# Mutating a minibinder against a RidA family protein

The target is a RidA family protein from Actinomycetota.

Target sequence: MRRSARSPHGGPPRRTAVRRVVVAVGSRRHAAGRNHAPDPAQPAIYARVMEHIVPESQRTLFDAWHFAPAVVHDGIAFLSGVTGMGPDGRCAVDAEEQFTQLFDSITLVLTEARLTWNDVIEMTSWHTDMAELSIFQQVRDRYVVEPWPAWTAVGTTGLALPDARAEVRIVARRP

Starting binder sequence: MYTKKEERQFEVTEEFIKWLAKLKRELKEELSKLGSEEEKEKIRKEKRKIYKEGMKKWHEALK

This is the structural model for those sequences.
Amino acid sequence: MRRSARSPHGGPPRRTAVRRVVVAVGSRRHAAGRNHAPDPAQPAIYARVMEHIVPESQRTLFDAWHFAPAVVHDGIAFLSGVTGMGPDGRCAVDAEEQFTQLFDSITLVLTEARLTWNDVIEMTSWHTDMAELSIFQQVRDRYVVEPWPAWTAVGTTGLALPDARAEVRIVARRP
Amino acid sequence: MYTKKEERQFEVTEEFIKWLAKLKRELKEELSKLGSEEEKEKIRKEKRKIYKEGMKKWHEALK
Repeated sequence: MRRSARSPHGGPPRRTAVRRVVVAVGSRRHAAGRNHAPDPAQPAIYARVMEHIVPESQRTLFDAWHFAPAVVHDGIAFLSGVTGMGPDGRCAVDAEEQFTQLFDSITLVLTEARLTWNDVIEMTSWHTDMAELSIFQQVRDRYVVEPWPAWTAVGTTGLALPDARAEVRIVARRP
Repeated sequence: MYTKKEERQFEVTEEFIKWLAKLKRELKEELSKLGSEEEKEKIRKEKRKIYKEGMKKWHEALK
């Protein structure tokens, strides 16, 4: 697995974030044991391409917290968990407002990956108070589209961001 | 193969994303110049208002 490093002396990189085509990986300095090689007869366009989707507004989180908002590999986009954090790093007190921010934030990551809500195939949501599930679903209904993604919703005693009421992980197909 | 509606949504949302990145950068710069948490919170509140207005415009443009 390989990455382009971003130079720190300029402004943040342009919106198109990941520049490298990565074929294989794991961290490996070692490569030898993983041998699920593609059929040599297949064209190079079928080689696995891994992209890291890092919106310009989230570059600092990538550099400091070491996760990508989304990783696209082999036609599937895996989004990191998203909370209802606003642009100032805070969560709204009101549940409906916080959930709206959460889904808007997912929309932005999908857009950076050139995906829409129609491309979403699976959603997992963690909730700090399951009594809020109906409010969450009302907000969710403003975003999800037929034919409806798979959905698992579960309770949790806490999230990494203390004021977050929910966290959502998305898996999507890239058409 | 996205619909015309989806292509418009990409364009509108990409503009919002650029605007948001600028807003976050400005907030970070403003906060770095301030020493007191009282002054920082005042700036955060001002930027939150600006953000909410931008979000409303973005949602309207998506319709």

All structures and binding outcomes here are computed predictions rather than experimental measurements.

## Trial 1

How would A to D at position 21, K to S at position 24 and Y to T at position 51 change the binder's engagement? Binder A21 grazes target S57, K24 and Y51 rest on target P87, and Y51 hydrogen-bonds to target Q101.

Predicted engagement weakens greatly, with no reliable bound arrangement. Lost packing around P87 may contribute. The starting binder remains the parent sequence.

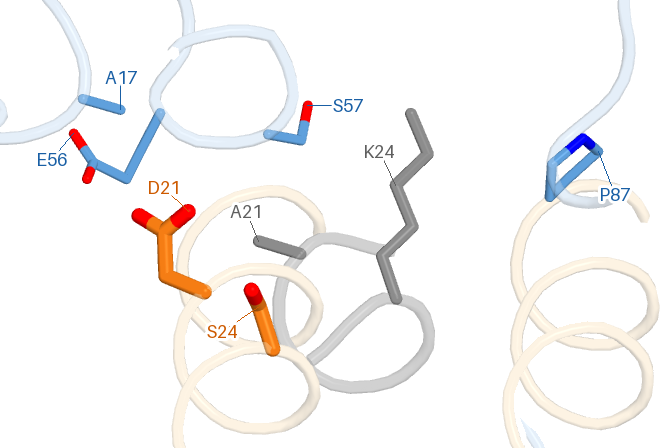
A to D at position 21 and K to S at position 24 near target S57 and P87, with old side chains gray, new ones orange and target residues blue. Dashes in these pictures mark polar contacts in a single prediction; the text counts only contacts that most of the models share.

## Trial 2

Are K to M at position 24, R to G at position 48 and H to I at position 59 a gain or a loss? The original residues respectively touch target P87, form a salt bridge with target D88 and hydrogen-bond to target D104.

Seemingly a large loss, as the binder has no convincing predicted placement. The mutations' effects cannot be separated here, and none is kept.

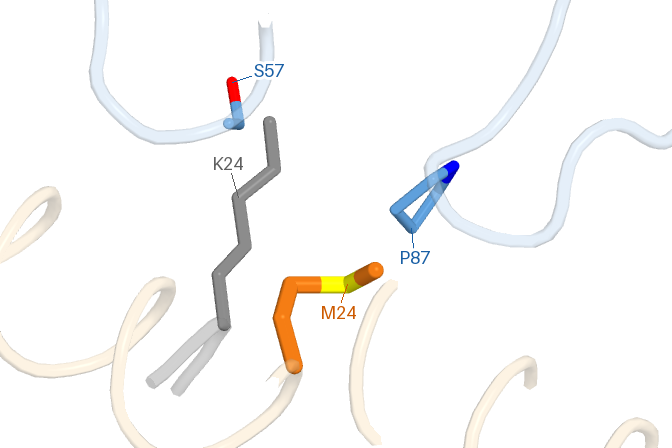
K to M at position 24, near target S57 and P87.

## Trial 3

What is expected from F to L at position 10, F to K at position 16 and Y to G at position 51? Binder F10 lies against target T111 and R114 through T116, F16 against target L108, and Y51 against target P87 and Q101.

Predicted binding is severely impaired, with no dependable complex, so the parent sequence stays. Removing three aromatic rings probably strips away too much packing surface.

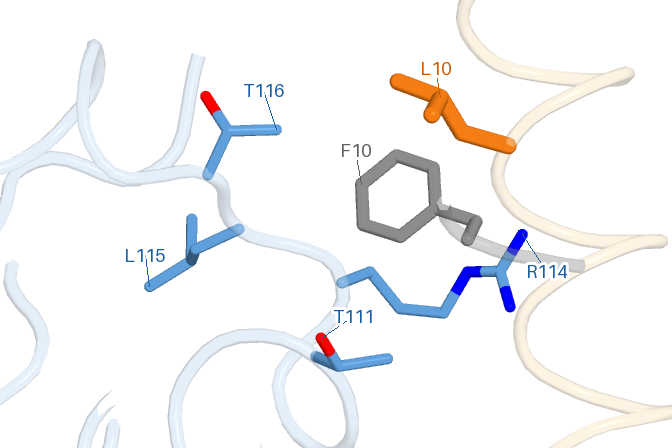
F to L at position 10, overlaid on the earlier pose beside target T111, R114, L115 and T116.

## Trial 4

Do F to I at position 16, E to T at position 41 and H to N at position 59 damage the interface? Binder F16 touches target L108, E41 pairs with target R90, and H59 hydrogen-bonds to target D104.

Yes, predicted binding suffers badly, and the variant is dropped. Its placement is uncertain, perhaps because contacts on both binder helices change at once.

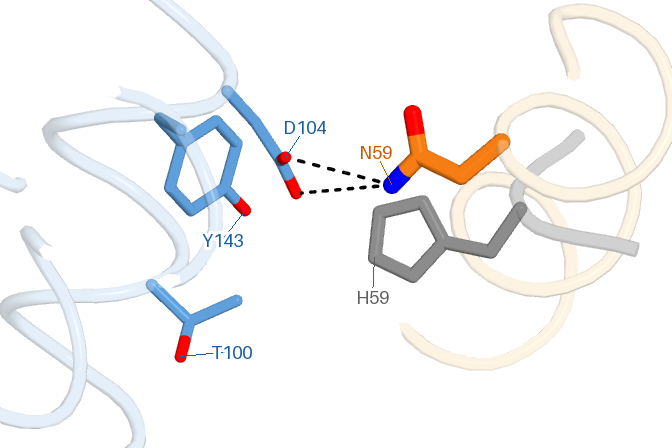
H to N at position 59, near target T100, D104 and Y143.

## Trial 5

Does R to G at position 48 alone gain or lose affinity? This arginine, on the binder's second helix, forms a salt bridge with target D88.

It gains predicted affinity and enters the parent sequence. Glycine makes no lasting target contact, while binder H59 adds packing against target D104. These contacts do not readily explain why giving up a salt bridge helps.

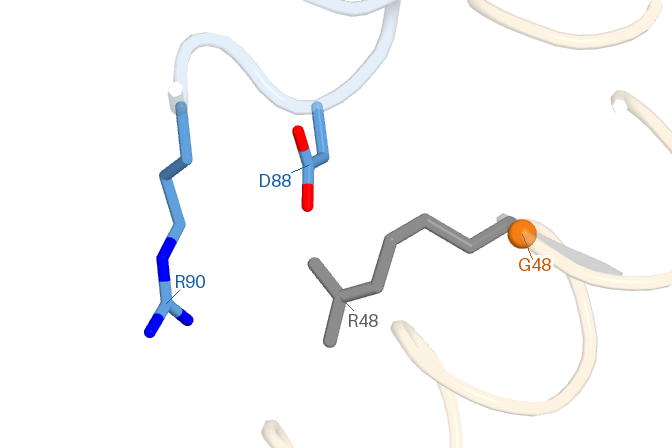
R to G at position 48, near target D88 and R90.

## Trial 6

How would K to M at position 24 alone change engagement? In the parent sequence, this first-helix lysine touches target P87 and hydrogen-bonds to the backbone of target S57.

It weakens predicted engagement and is not kept. Methionine still touches P87 but cannot donate the hydrogen bond, suggesting that a polar, charged tip suits this site.

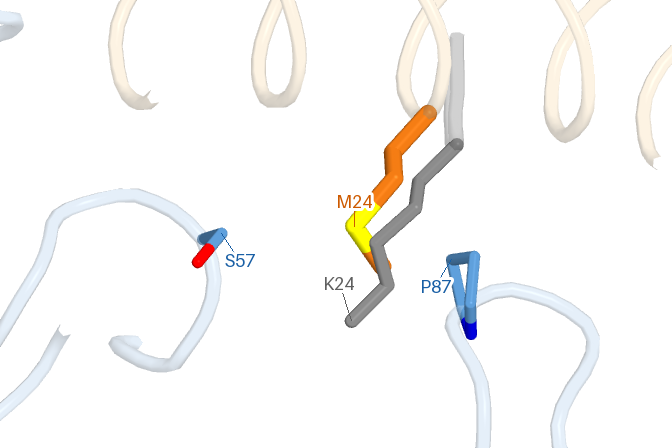
K to M at position 24, beside target S57 and P87.

## Trial 7

Are Y to K at position 2, K to H at position 52 and H to K at position 59 a gain or a loss? Binder Y2, in a loop, hydrogen-bonds to target D119 and the R114 backbone and touches target T116 and P175. Binder K52 pairs with target E97, and H59 meets target D104.

A large predicted loss, leaving no trustworthy complex, so the parent sequence stands. Disturbing both ends of the binder chain may be responsible.

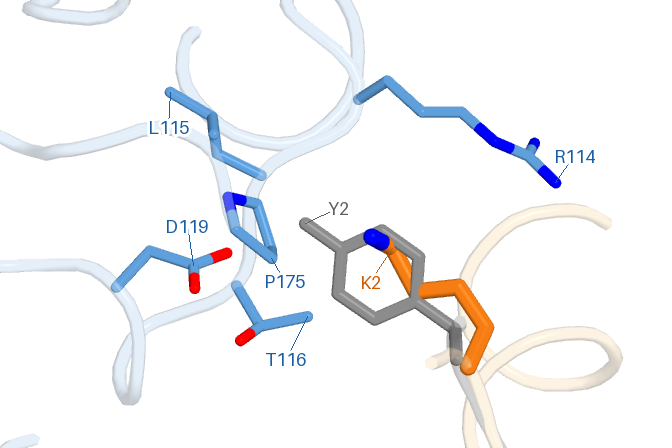
Y to K at position 2, overlaid on the earlier pose near target R114, T116, D119 and P175.

## Trial 8

What is the expected outcome of M to R at position 55? This second-helix methionine only brushes target D104.

Binding is predicted to improve, and the mutation is carried forward. Arginine forms salt bridges with target E97 and D104 and hydrogen-bonds to target Q101. A long, positive side chain appears to suit this acidic patch, outweighing the loss of binder K52's bridge to E97 and binder I17's contact with target T111.

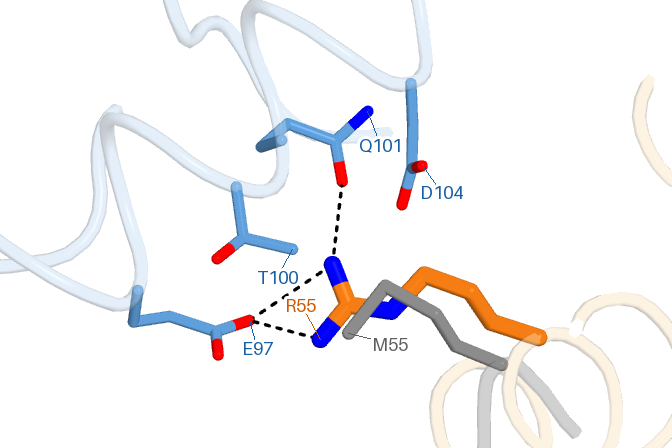
M to R at position 55, near target E97, Q101 and D104.

## Trial 9

Do I to L at position 17, K to A at position 18 and K to E at position 52 harm the interface? Binder I17 sits against target P55, E56 and L108, while binder K18 and K52 graze target E56 and E97 respectively.

Yes, modelled binding suffers greatly, and none is kept. Leucine touches target L108, T111 and E112, but the other two new residues make no stable contact, and packing against target S57, D88 and R90 disappears. Repulsion between the new glutamate and target E97 may contribute.

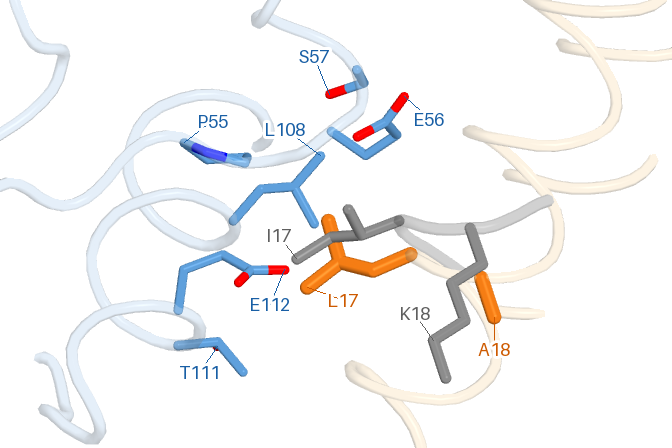
I to L at position 17 and K to A at position 18, near target E56, L108, T111 and E112.

## Trial 10

Does the binder gain or lose affinity with I to Y at position 17, K to Y at position 18 and Y to S at position 51? Binder I17 contacts target P55, E56 and L108, binder K18 skims target E56, and binder Y51 meets target P87 and Q101.

Predicted affinity falls sharply, with no credible docking, and the variant is dropped. Crowding at position 17 or the missing ring at 51 could be responsible.

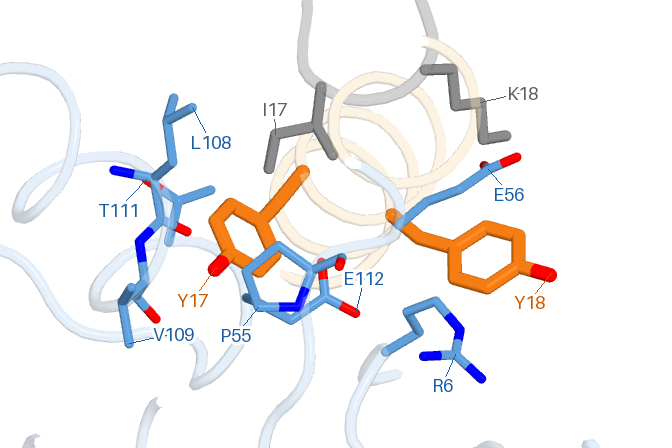
I to Y at position 17 and K to Y at position 18, overlaid on the earlier pose near target P55, E56 and L108.

## Trial 11

How would E to R at position 7, F to Y at position 10 and E to R at position 14 alter engagement? Both glutamates form salt bridges with target R114, and binder F10 covers target T111, R114, L115 and T116.

They weaken predicted engagement and are discarded. Both bridges vanish, and tyrosine retains only T111 and R114. Placing positive charges beside a target arginine is a plausible cause, though the tyrosine may also matter.

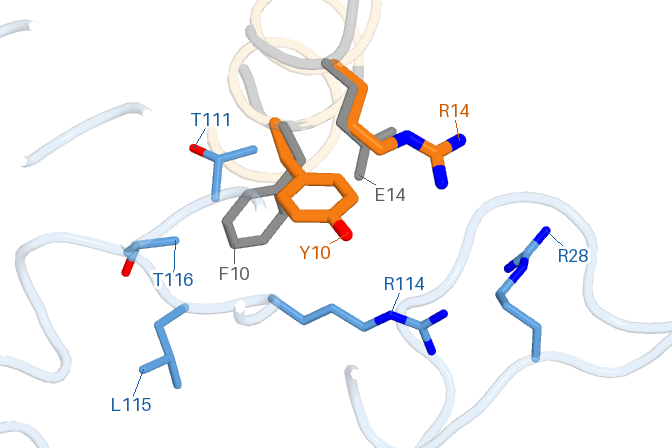
F to Y at position 10 and E to R at position 14, near target T111, R114, L115 and T116.

## Trial 12

Is Y to H at position 2 a gain or a loss? The tyrosine rests on target R114, T116 and P175 and hydrogen-bonds to target D119 and the R114 backbone.

Seemingly neither: the prediction is a wash, and tyrosine stays. Histidine keeps the backbone bond and the P175 contact, while binder E6 gains a hydrogen bond to target T116. The bond to D119 therefore looks dispensable.

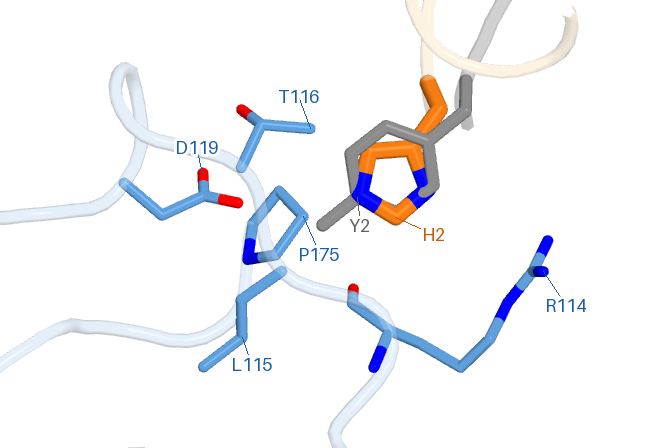
Y to H at position 2, near target R114, T116, D119 and P175.

## Trial 13

What is expected from R to S at position 55? The arginine bridges target E97 and D104 and hydrogen-bonds to target Q101.

Predicted binding is greatly impaired, so arginine stays. Serine manages only a hydrogen bond to D104, and binder K52's renewed bridge to E97 does not compensate. Serine probably lacks the reach and charge this patch favors.

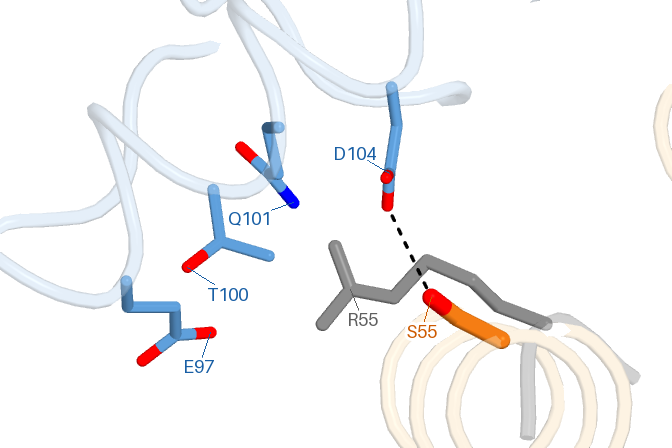
R to S at position 55, near target E97, Q101 and D104.

## Trial 14

Do K to A at position 45, K to Y at position 47 and R to K at position 55 damage the interface? Neither original lysine consistently touches the target, whereas binder R55 engages target E97, Q101 and D104.

No, predicted binding roughly holds, and the parent sequence is unchanged. The binder shifts, its K55 bonding with Q101 and D104 and its K52 picking up E97. Positions 45 and 47 still make no lasting contact. This suggests that either long, positive residue can serve at 55.

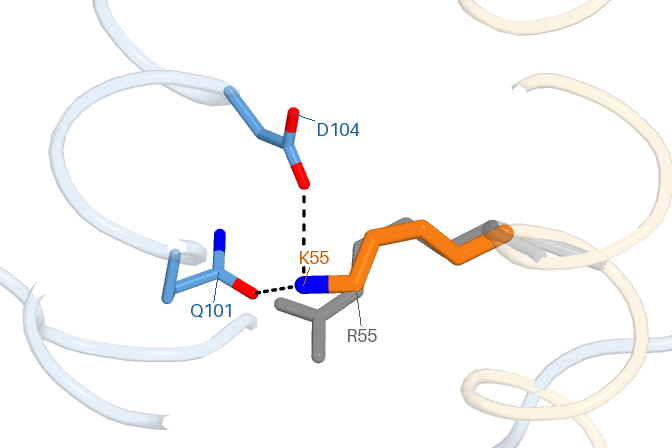
R to K at position 55 near target Q101 and D104, with the old binder overlaid on the new pose.

## Trial 15

Does Q to K at position 9 gain or lose affinity? This first-helix glutamine has no persistent target contact.

It loses predicted affinity and is not kept. Lysine makes no persistent contact either, yet binder R55 loses its hydrogen bond to target Q101. The contacts leave this indirect effect unexplained.

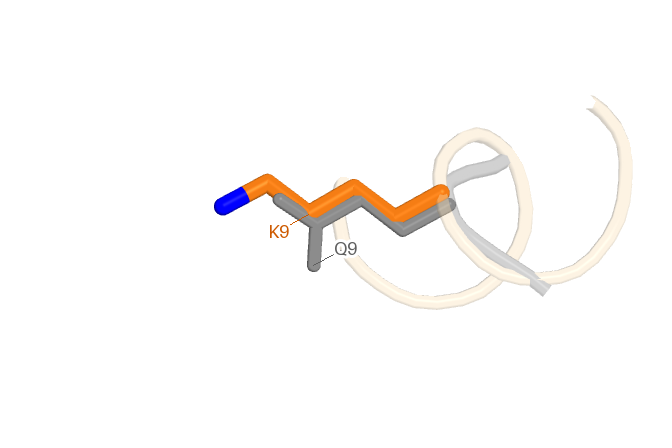
Q to K at position 9, with no target residue close enough to draw.

## Trial 16

How would M to N at position 1, E to K at position 15 and K to D at position 18 change engagement? Binder M1 and E15 lack stable target contacts, and K18 only brushes target E56.

They strengthen predicted engagement, and all three join the parent sequence. Binder D18 forms a salt bridge with target R15, and binder I17 regains target T111, although packing against target E56 and S57 is lost. The new charge pair is a plausible reason, but positions 1 and 15 could contribute without contacting the target.

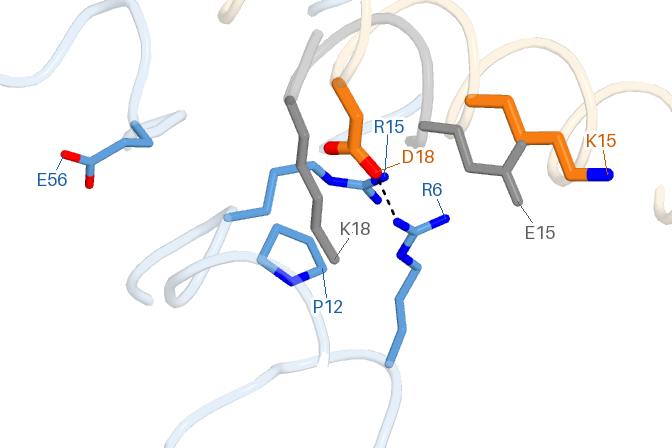
K to D at position 18 and E to K at position 15, with target R15 and E56.

## Trial 17

Are F to V at position 16, D to N at position 18 and H to N at position 59 a gain or a loss? The original residues respectively touch target L108, pair with target R15 and hydrogen-bond to target D104.

A heavy predicted loss, with no reliable placement, so none is kept. Reduced hydrophobic bulk, a neutralized charge and a shorter hydrogen-bonding side chain may each play a part.

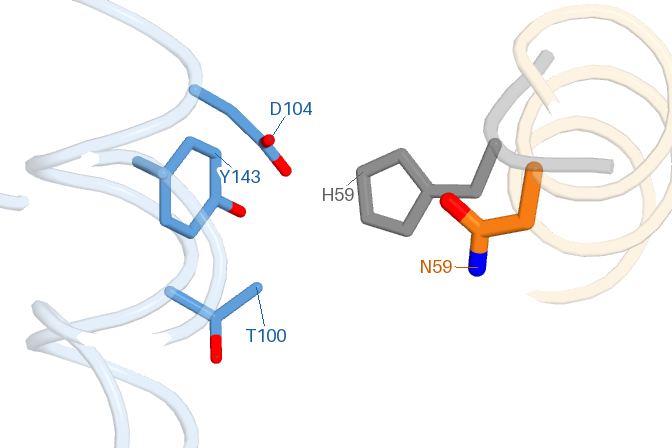
H to N at position 59, overlaid on the earlier pose near target T100, D104 and Y143.

## Trial 18

What is expected from K to M at position 24 in the current parent sequence? Here the lysine simply rests against target P87.

Predicted binding is impaired, and lysine stays. Methionine touches target S57 and P87, and binder Y51 regains target Q101, but binder D18 loses its bridge to target R15. Methionine thus fares worse in two backgrounds, perhaps for lack of charge, though no single lost contact explains both results.

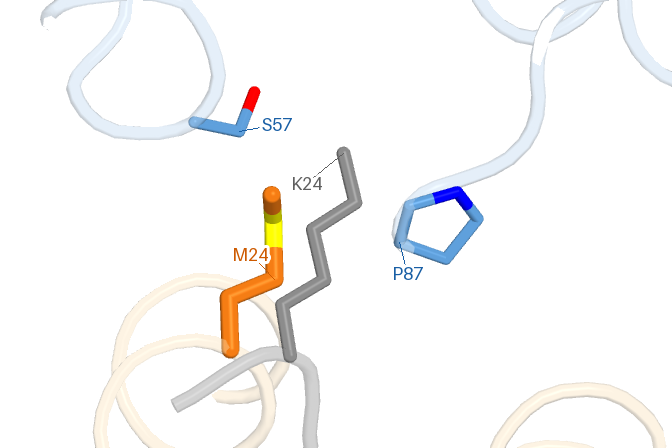
K to M at position 24, alongside target S57 and P87.

## What does this target want from a binder?

The best design comes from trial 16 and is predicted to bind far better than the start, with a confidently modelled interface. It carries M to N at position 1, E to K at position 15, K to D at position 18, R to G at position 48 and M to R at position 55.

Final binder sequence: NYTKKEERQFEVTEKFIDWLAKLKRELKEELSKLGSEEEKEKIRKEKGKIYKEGRKKWHEALK

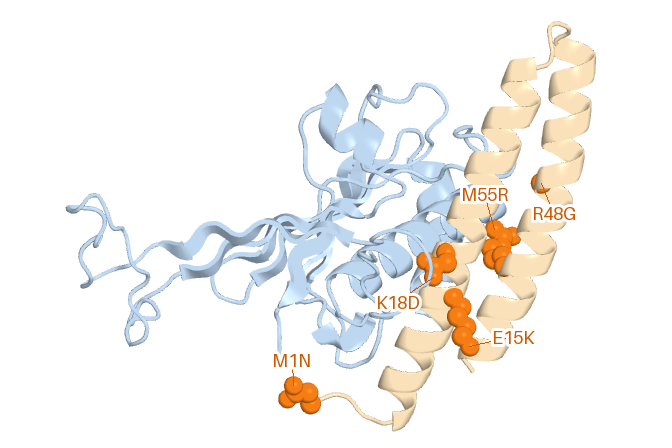
The final complex, with the target pale blue, the binder pale orange and side chains that differ from the start shown as orange spheres.

The predictions favor matching charges on both binder helices. The clearest case is a long, positive side chain at position 55, facing target E97 and D104. Acidic residues at binder positions 7, 14 and 18 appear to suit target R114 and R15, although that evidence comes from combined mutations.

They also favor keeping the hydrophobic face, where binder F10, F16, I17 and the untested W58 cover the target helix around L108 and T111. Binder K24 and Y51 rest on target P87, and binder H59 hydrogen-bonds to target D104. Position 2 accepts tyrosine or histidine, and glycine is preferred to arginine at 48.

The predictions argue against a short, neutral residue at 55, methionine at 24, lysine at 9 and, less certainly, positive charges facing target R114. Every variant that replaces binder F16, Y51 or H59 loses its reliable modelled placement, so these are best retained, though none is tested alone.